# A minibinder against a SigE family sigma factor

The binder covers a largely hydrophobic surface formed by several target helices and neighbouring loops, with arginines along its rim. The target is a SigE family RNA polymerase sigma factor from Micromonospora sonneratiae. All structures and binding changes here are computed, not measured in the lab.

Target sequence: MADEQYPGLREFIAARGQALSRAAYLLTGDHGLAEDLVQSAMMRVLRHWKKMGDTGPEAYVRRIIYHLYLSRRRRRRVPELLTARVPELATTDPYLASTLRISLDRALTALSPRQRAVLVLRYYEDLTEADAAAVLNCSVGAVKRYAHEGLARLRQVAPHLVDFAPVVEKVGR

Starting binder, 66 residues: MSLEELIARLKRIYEKYGLSEEDFESQKSYLESMAAEPPMGEAEVQLLVSLIEALLKEQKEEEEKQ

Helix 3 of the binder lays Leu47, Leu51 and Leu55 along a groove that includes target Leu26, Leu108, Tyr123, Leu151 and Leu154. Helix 2 and the loop after it sit alongside. Each candidate is built on, and compared with, the reference: the best design so far.

## Helix 2 and the mouth of the groove

For p.Tyr14Arg + p.Tyr30Trp + p.Met34Phe, predicted affinity is flagged as flat. The binder shifts, and its position 30 leaves target Leu100 for Ala165 and Pro166. Binder Phe34 keeps methionine's contact with target Leu104 and adds Leu100 and Arg101, while Arg14 in helix 1 only grazes the target. The larger rings accompany a rearrangement with no net benefit, and the starting design remains the reference.

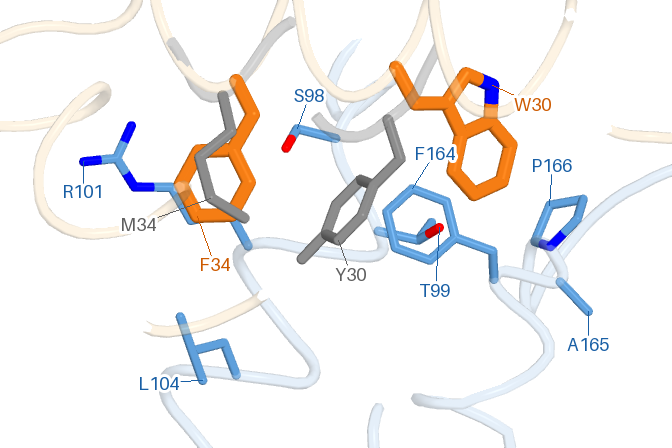
Changes p.Tyr30Trp + p.Met34Phe near target Arg101, Leu104, Ala165 and Pro166, with old side chains gray, new ones orange and target residues blue. Each close-up shows one of several predicted models, with close polar atoms joined by dashes; the text follows the consensus of the predictions, so the two can differ.

If the binder carries p.Glu42Trp, it is predicted to bind less strongly. Glu42, early in helix 3, forms a salt bridge with target Arg22, whereas tryptophan finds no lasting partner. A charge pair gives way to a large, apparently unused ring, and the change is dropped.

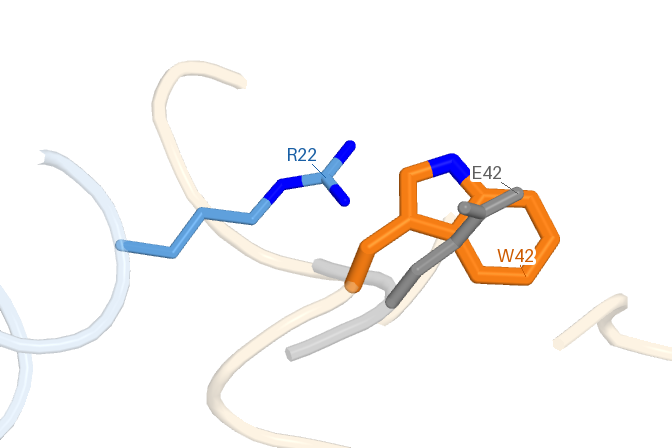
Change p.Glu42Trp beside target Arg22.

Basically, p.Ser50Asn leaves predicted binding where it is. In the middle of helix 3, either small polar side chain rests against target Tyr123 and hydrogen-bonds to its backbone. They appear to do the same job, and serine stays.

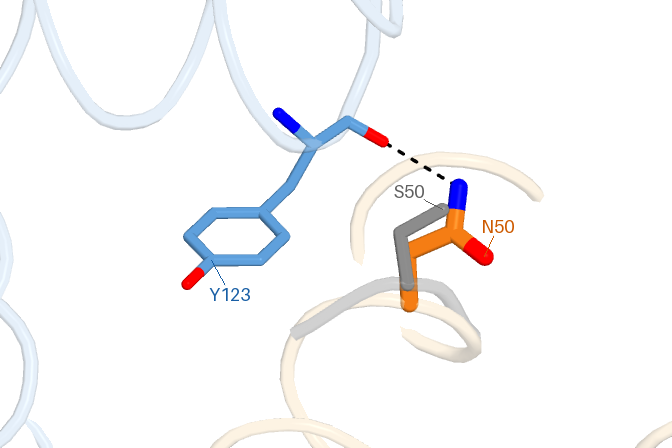
Change p.Ser50Asn beside target Tyr123.

With p.Glu42Tyr, the affinity prediction reads flat. Tyrosine also gives up the salt bridge and only brushes target Arg22, while binder Leu48 gains contact with target Leu100. Losing the bridge therefore cannot by itself explain the tryptophan result, and the contacts do not clearly say why the two rings differ. Glu42 stays.

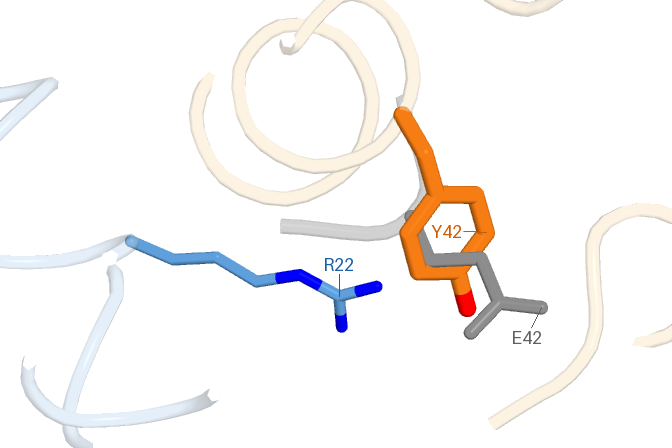
Change p.Glu42Tyr beside target Arg22.

If p.Met40Tyr is introduced, the binder is expected to bind more strongly. In the loop before helix 3, methionine touches target Tyr25, Leu26 and His31. Tyrosine lets go of Leu26 but keeps the others, reaches target Ser21 and Arg22, and hydrogen-bonds to His31. A broad ring with a polar tip plausibly suits this partly aromatic, partly polar patch. This candidate becomes the reference.

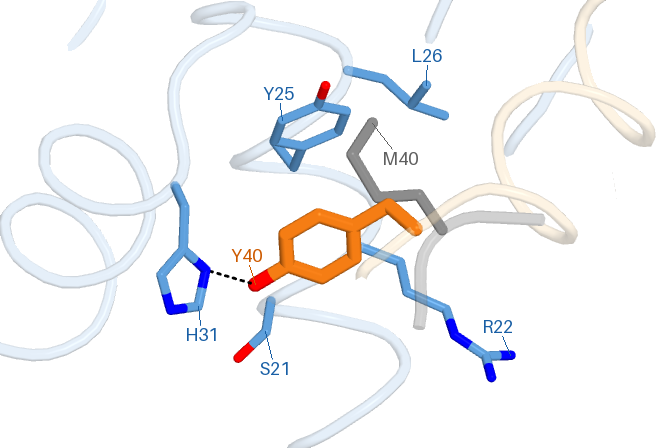
Change p.Met40Tyr among target Ser21, Arg22, Tyr25, Leu26 and His31.

In effect, p.Gln46His moves predicted binding neither way. Histidine at this helix 3 position still leans on target Tyr124 but lacks glutamine's hydrogen bond to its backbone. Either that bond matters little or new contacts from binder Pro38 and Glu44 to target Arg101 offset it. Gln46 stays.

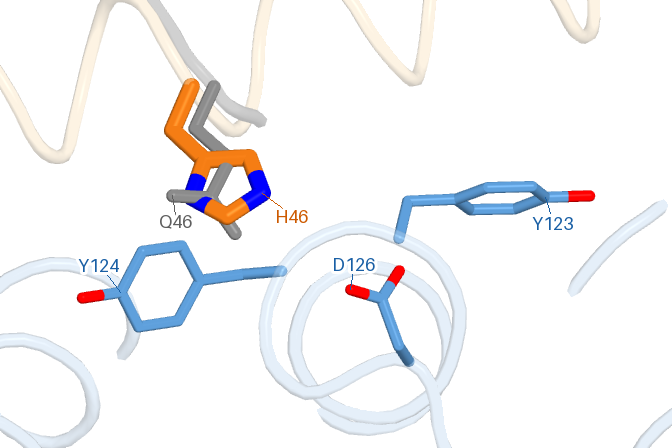
Change p.Gln46His near target Tyr123, Tyr124 and Asp126.

## Helices 1 and 2 and the target's C-terminal segment

The p.Tyr30Ile candidate shows level predicted affinity. Binder Tyr30 only skims target Leu100 in this reference, while isoleucine settles against Leu96, Ala97 and Leu100. The hydrophobic match is reasonable, but added contact here brings no evident gain, and the change is not kept.

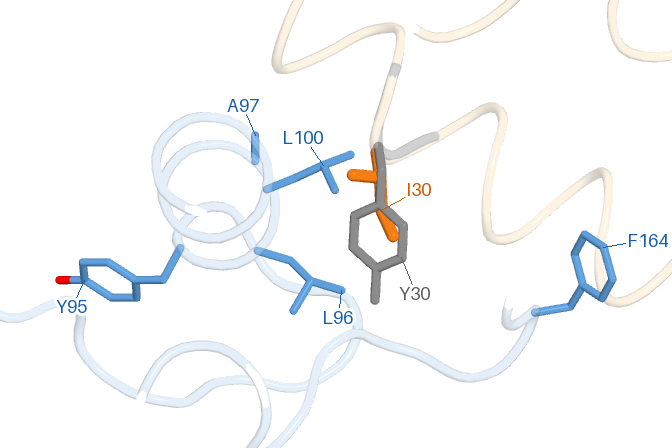
Change p.Tyr30Ile near target Leu96, Ala97 and Leu100.

If the binder takes p.Tyr14Phe + p.Gln27Met + p.Pro39Glu, it is predicted to bind more strongly. Binder Phe14 sits against target Phe164, which tyrosine only grazed, and Met27 keeps glutamine's contact with the same ring. In the loop, Glu39 hydrogen-bonds to target His31, while binder Tyr40 loses its own bond to that residue.

Binder Gly18 and Ser20 also pair backbone to backbone with target Val167 and Ala165, respectively. A less polar pocket for Phe164 may help settle this C-terminal segment, but no change can be credited alone. The whole set enters the new reference.

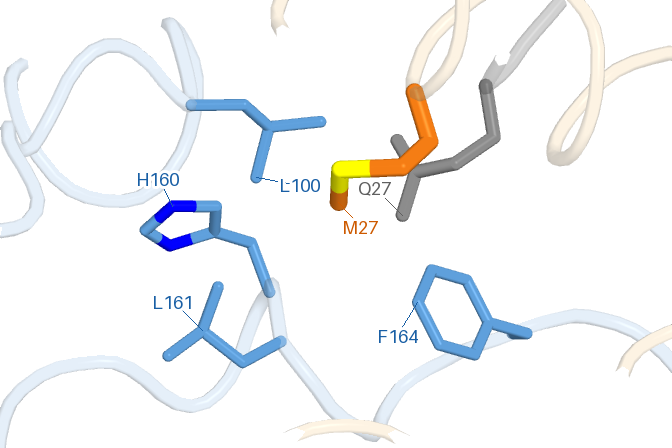
Change p.Gln27Met near target Leu100, Leu161 and Phe164.

Overall, p.Arg12Glu + p.Leu19Val + p.Ser50Asn leaves predicted binding unmoved. Binder position 12 in helix 1 has no stable target contact with either charge. Val19, in the following loop, still meets target Phe164, and Asn50 retains the bond to target Tyr123. Contacts with target Ala165 go as others with Leu161 appear, and the reference stands.

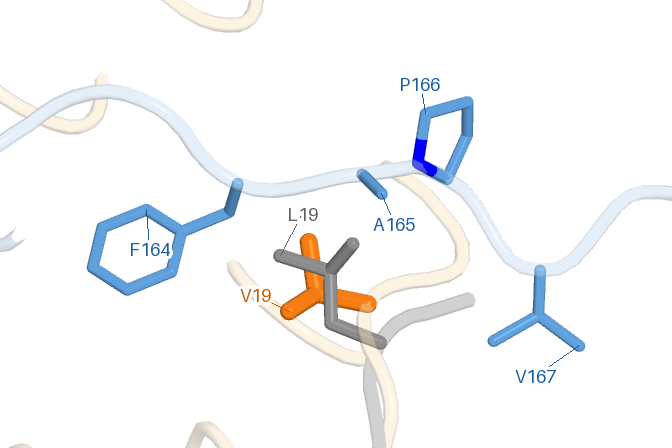
Change p.Leu19Val beside target Phe164, Ala165, Pro166 and Val167.

## The helix 3 groove and its flanks

For p.Phe14Ala + p.Tyr30Arg + p.Leu48Pro, predicted affinity is flagged as sharply down. Binder Ala14 no longer reaches target Phe164. Arg30 lies against that ring, giving up the hydrogen bonds that tyrosine makes in this reference to the backbone of target Ile102 and Leu104. Pro48 loses leucine's contacts with target Leu104 and Leu161, and the binder shifts. Proline probably disturbs helix 3, though its share cannot be separated from the rest. None is kept.

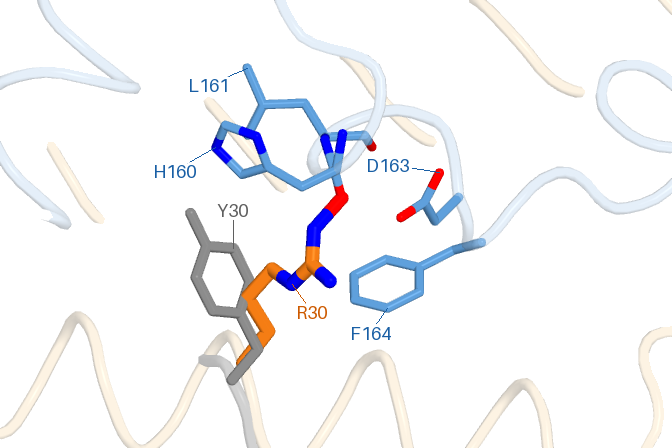
Change p.Tyr30Arg near target Leu161, Asp163 and Phe164, with the old binder laid onto the new pose.

If the reference receives p.Phe14Val + p.Ala43Val + p.Glu58Asn, it is expected to bind less strongly. Binder Val14 falls short of target Phe164, and the backbone pairing nearby disappears. Val43 adds target Leu26 to alanine's contacts with Arg22 and Tyr124. Late in helix 3, the shorter, neutral Asn58 loses glutamate's salt bridge to target Arg155, its hydrogen bond to His148 and its contact with Leu151. The losses at either 14 or 58 could be responsible, and the set is dropped.

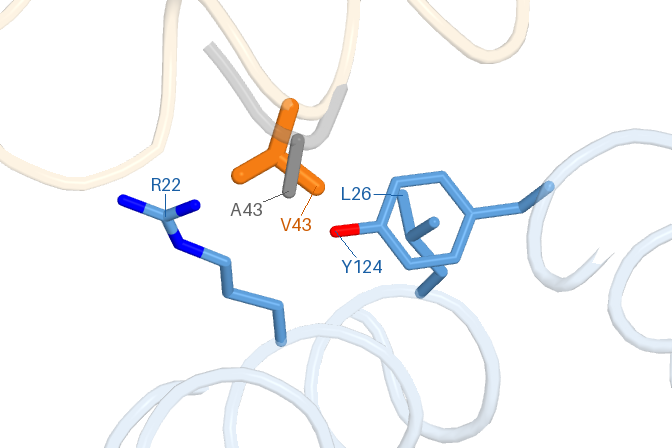
Change p.Ala43Val among target Arg22, Leu26 and Tyr124.

On balance, p.Pro38Asp + p.Glu44Leu + p.Leu51Ile pushes predicted binding neither up nor down. In the binder's loop, Asp38 forms a salt bridge with target Arg101 where proline had no partner. Leu44 extends from target Tyr25 to Leu26, Arg101 and Leu104. Ile51 stays in the groove, exchanging target Leu119 for Leu151. Lost backbone pairing with the target's C-terminal segment may cancel any gains, and the reference stays.

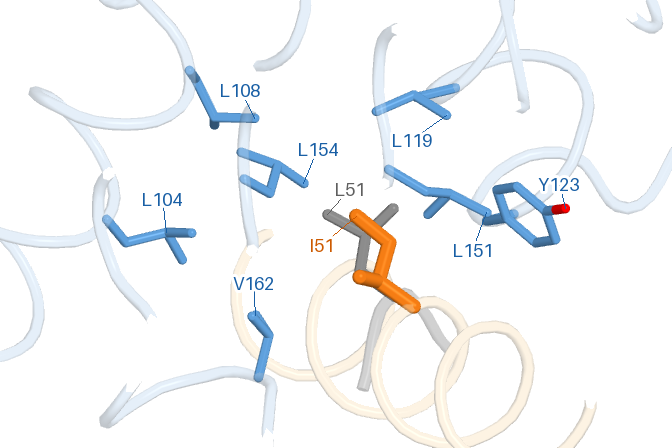
Change p.Leu51Ile among target Leu119, Tyr123, Leu151 and Leu154.

With p.Leu51Pro + p.Leu55Met + p.Glu58Tyr, the affinity prediction falls steeply. The binder cannot be placed reliably, so its new contacts are unknown. In the reference, Leu51 sits against target Leu119, Tyr123 and Leu154, Leu55 against Leu151, Arg155 and Val162, and Glu58 pairs with Arg155. Proline lacks the backbone hydrogen that a helix needs, making it the likeliest cause, although tyrosine also removes a complementary charge. The set is discarded.

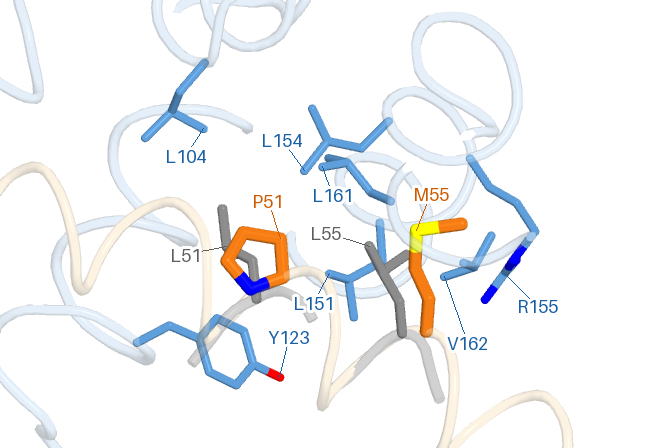
Changes p.Leu51Pro + p.Leu55Met near target Tyr123, Leu151, Leu154 and Arg155, with the candidate laid onto the reference pose.

If the binder carries p.Glu44Lys, it is predicted to bind about as strongly. This helix 3 position keeps its contact with target Tyr25 and gains a salt bridge to Asp105. However, binder Glu37 now lies near that same aspartate, and the repulsion may offset the new pair. Glu44 stays.

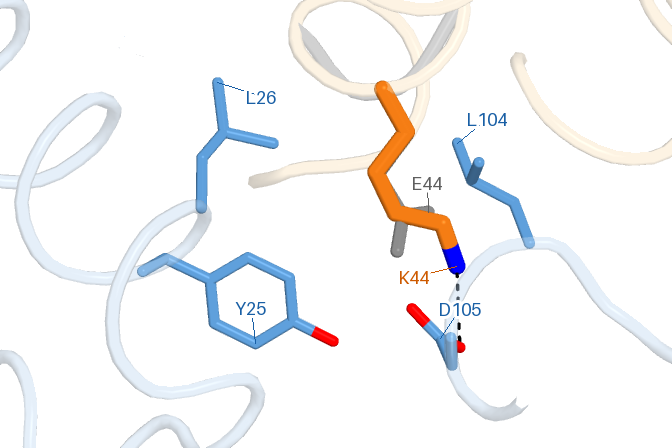
Change p.Glu44Lys near target Tyr25, Leu104 and Asp105.

Basically, p.Met34Leu makes no difference to predicted binding. Methionine in helix 2 has only glancing contact with target Leu104 in this reference, and leucine makes no consistent contact. The position seems to contribute little, and the change is not kept.

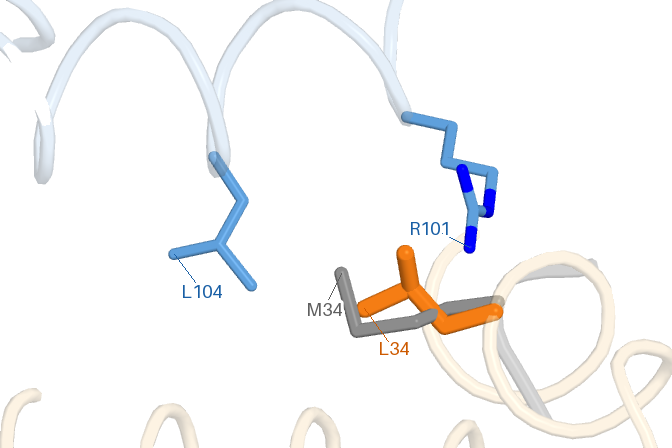
Change p.Met34Leu near target Arg101 and Leu104.

For p.Asp23Phe + p.Glu39Leu + p.Leu47Tyr, predicted affinity is flagged as flat. Binder Phe23 in helix 2 trades a hydrogen bond to the backbone of target Ala165 for contact spanning Val162 to Phe164. Leu39 cannot hydrogen-bond to target His31, but binder Tyr40 resumes doing so. Tyr47 keeps leucine's groove contacts and adds target Leu119 and Val120, suggesting room for a ring. Meanwhile, binder Phe14 and Leu19 lose target Phe164, so gains and losses may balance. The reference stands.

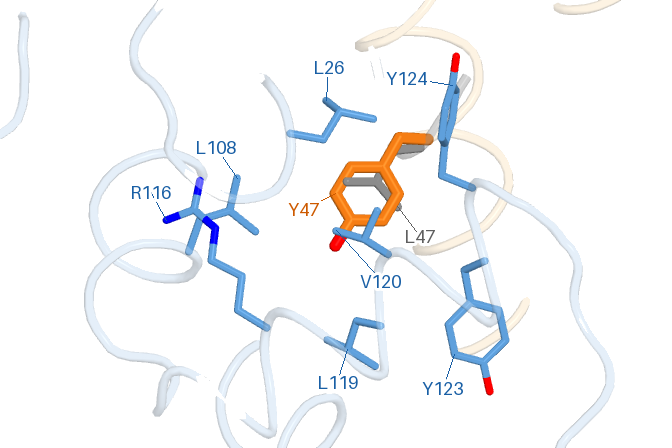
Change p.Leu47Tyr among target Leu26, Leu108, Leu119, Val120, Tyr123 and Tyr124.

If the reference takes p.Tyr40Lys + p.Leu48Phe + p.Leu55Met, it is expected to bind far less strongly. Binder Lys40 keeps target Tyr25 and His31 but loses Ser21 and Arg22, and it brings positive charge to an arginine-bearing patch. Phe48 and Met55 retain the partners of the leucines they replace, though perhaps with a poorer fit. The C-terminal backbone pairing goes too, as it does in some neutral candidates. Losing the tyrosine is a plausible cause, but the contacts do not fully explain so large a fall. None is kept.

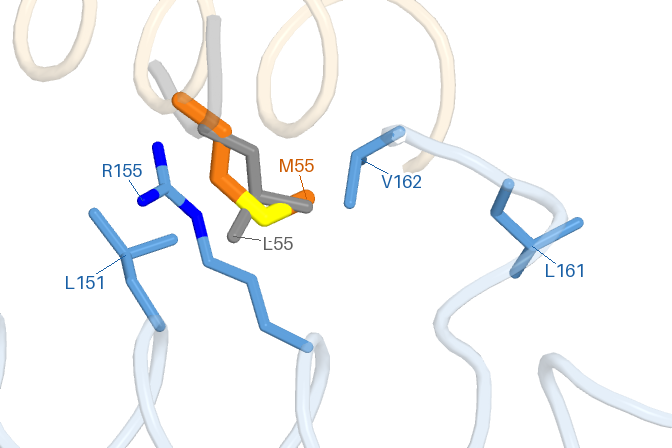
Change p.Leu55Met among target Leu151, Arg155, Leu161 and Val162.

## The edges at Tyr123 and Phe164 of the target

Made alone on this reference, p.Ser50Asn again leaves predicted binding level. Asparagine preserves serine's contact with target Tyr123 and the hydrogen bond to its backbone, which supports treating the two as interchangeable. Ser50 stays.

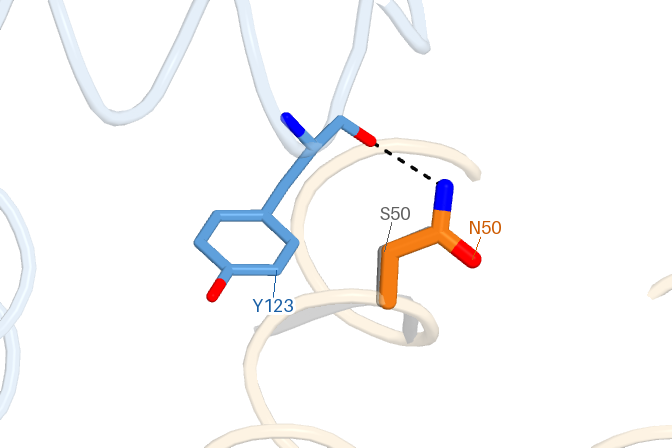
Change p.Ser50Asn next to target Tyr123.

With p.Leu19Val alone, the affinity prediction reads flat. The shorter hydrophobic side chain still reaches target Phe164. Binder Ser20 and Asp23 lose their bonds to target Ala165, while Met27 and Tyr30 gain contact with target Leu161. This region seems to allow several comparable arrangements, and Leu19 stays.

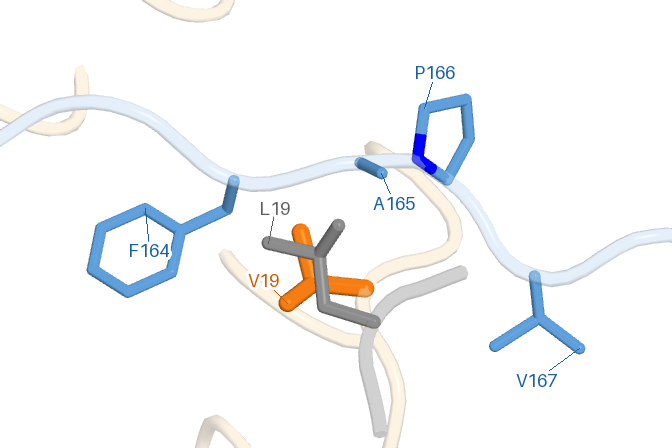
Change p.Leu19Val near target Phe164 through Val167.

## What this target wants from a binder

The best design carries p.Tyr14Phe + p.Gln27Met + p.Pro39Glu + p.Met40Tyr. Its modelled interface is confident, and it is predicted to bind far more strongly than the starting design.

Final binder: MSLEELIARLKRIFEKYGLSEEDFESMKSYLESMAAEPEYGEAEVQLLVSLIEALLKEQKEEEEKQ

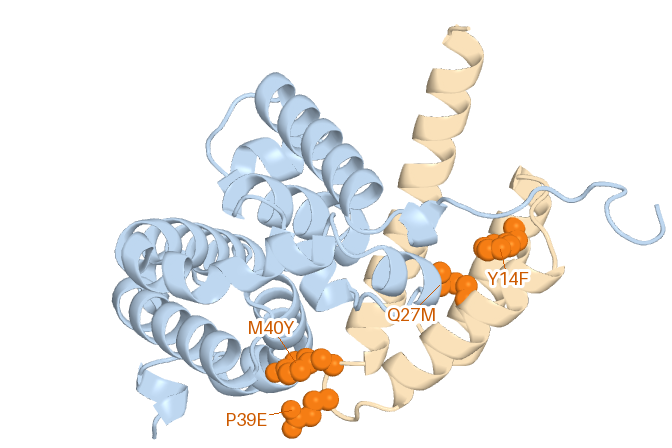
The final complex, with the target pale blue, the binder pale orange and side chains that differ from the start as orange spheres.

The predictions favor an unbroken helix 3 with hydrophobic side chains at binder positions 47, 48, 51 and 55. Leucine serves throughout, and Tyr47 and Ile51 are tolerated within combined changes. Serine or asparagine at 50 supplies a hydrogen bond to the backbone of target Tyr123, and Glu58 complements target His148 and Arg155.

Beside the groove, the predictions favor tyrosine at binder position 40, against target Arg22, Tyr25 and His31. This is the only gain traced to a single change. They also favor the combination of Phe14 and Met27 around target Phe164 with Glu39 at target His31, although the individual contributions are unresolved. Extra contacts from binder positions 30, 34, 38 and 44 bring no predicted gain in the candidates tried.

The predictions argue against tryptophan at binder position 42 and, with less certainty because other changes accompany them, against proline within helix 3, small side chains at 14, lysine at 40 and loss of the glutamate at 58.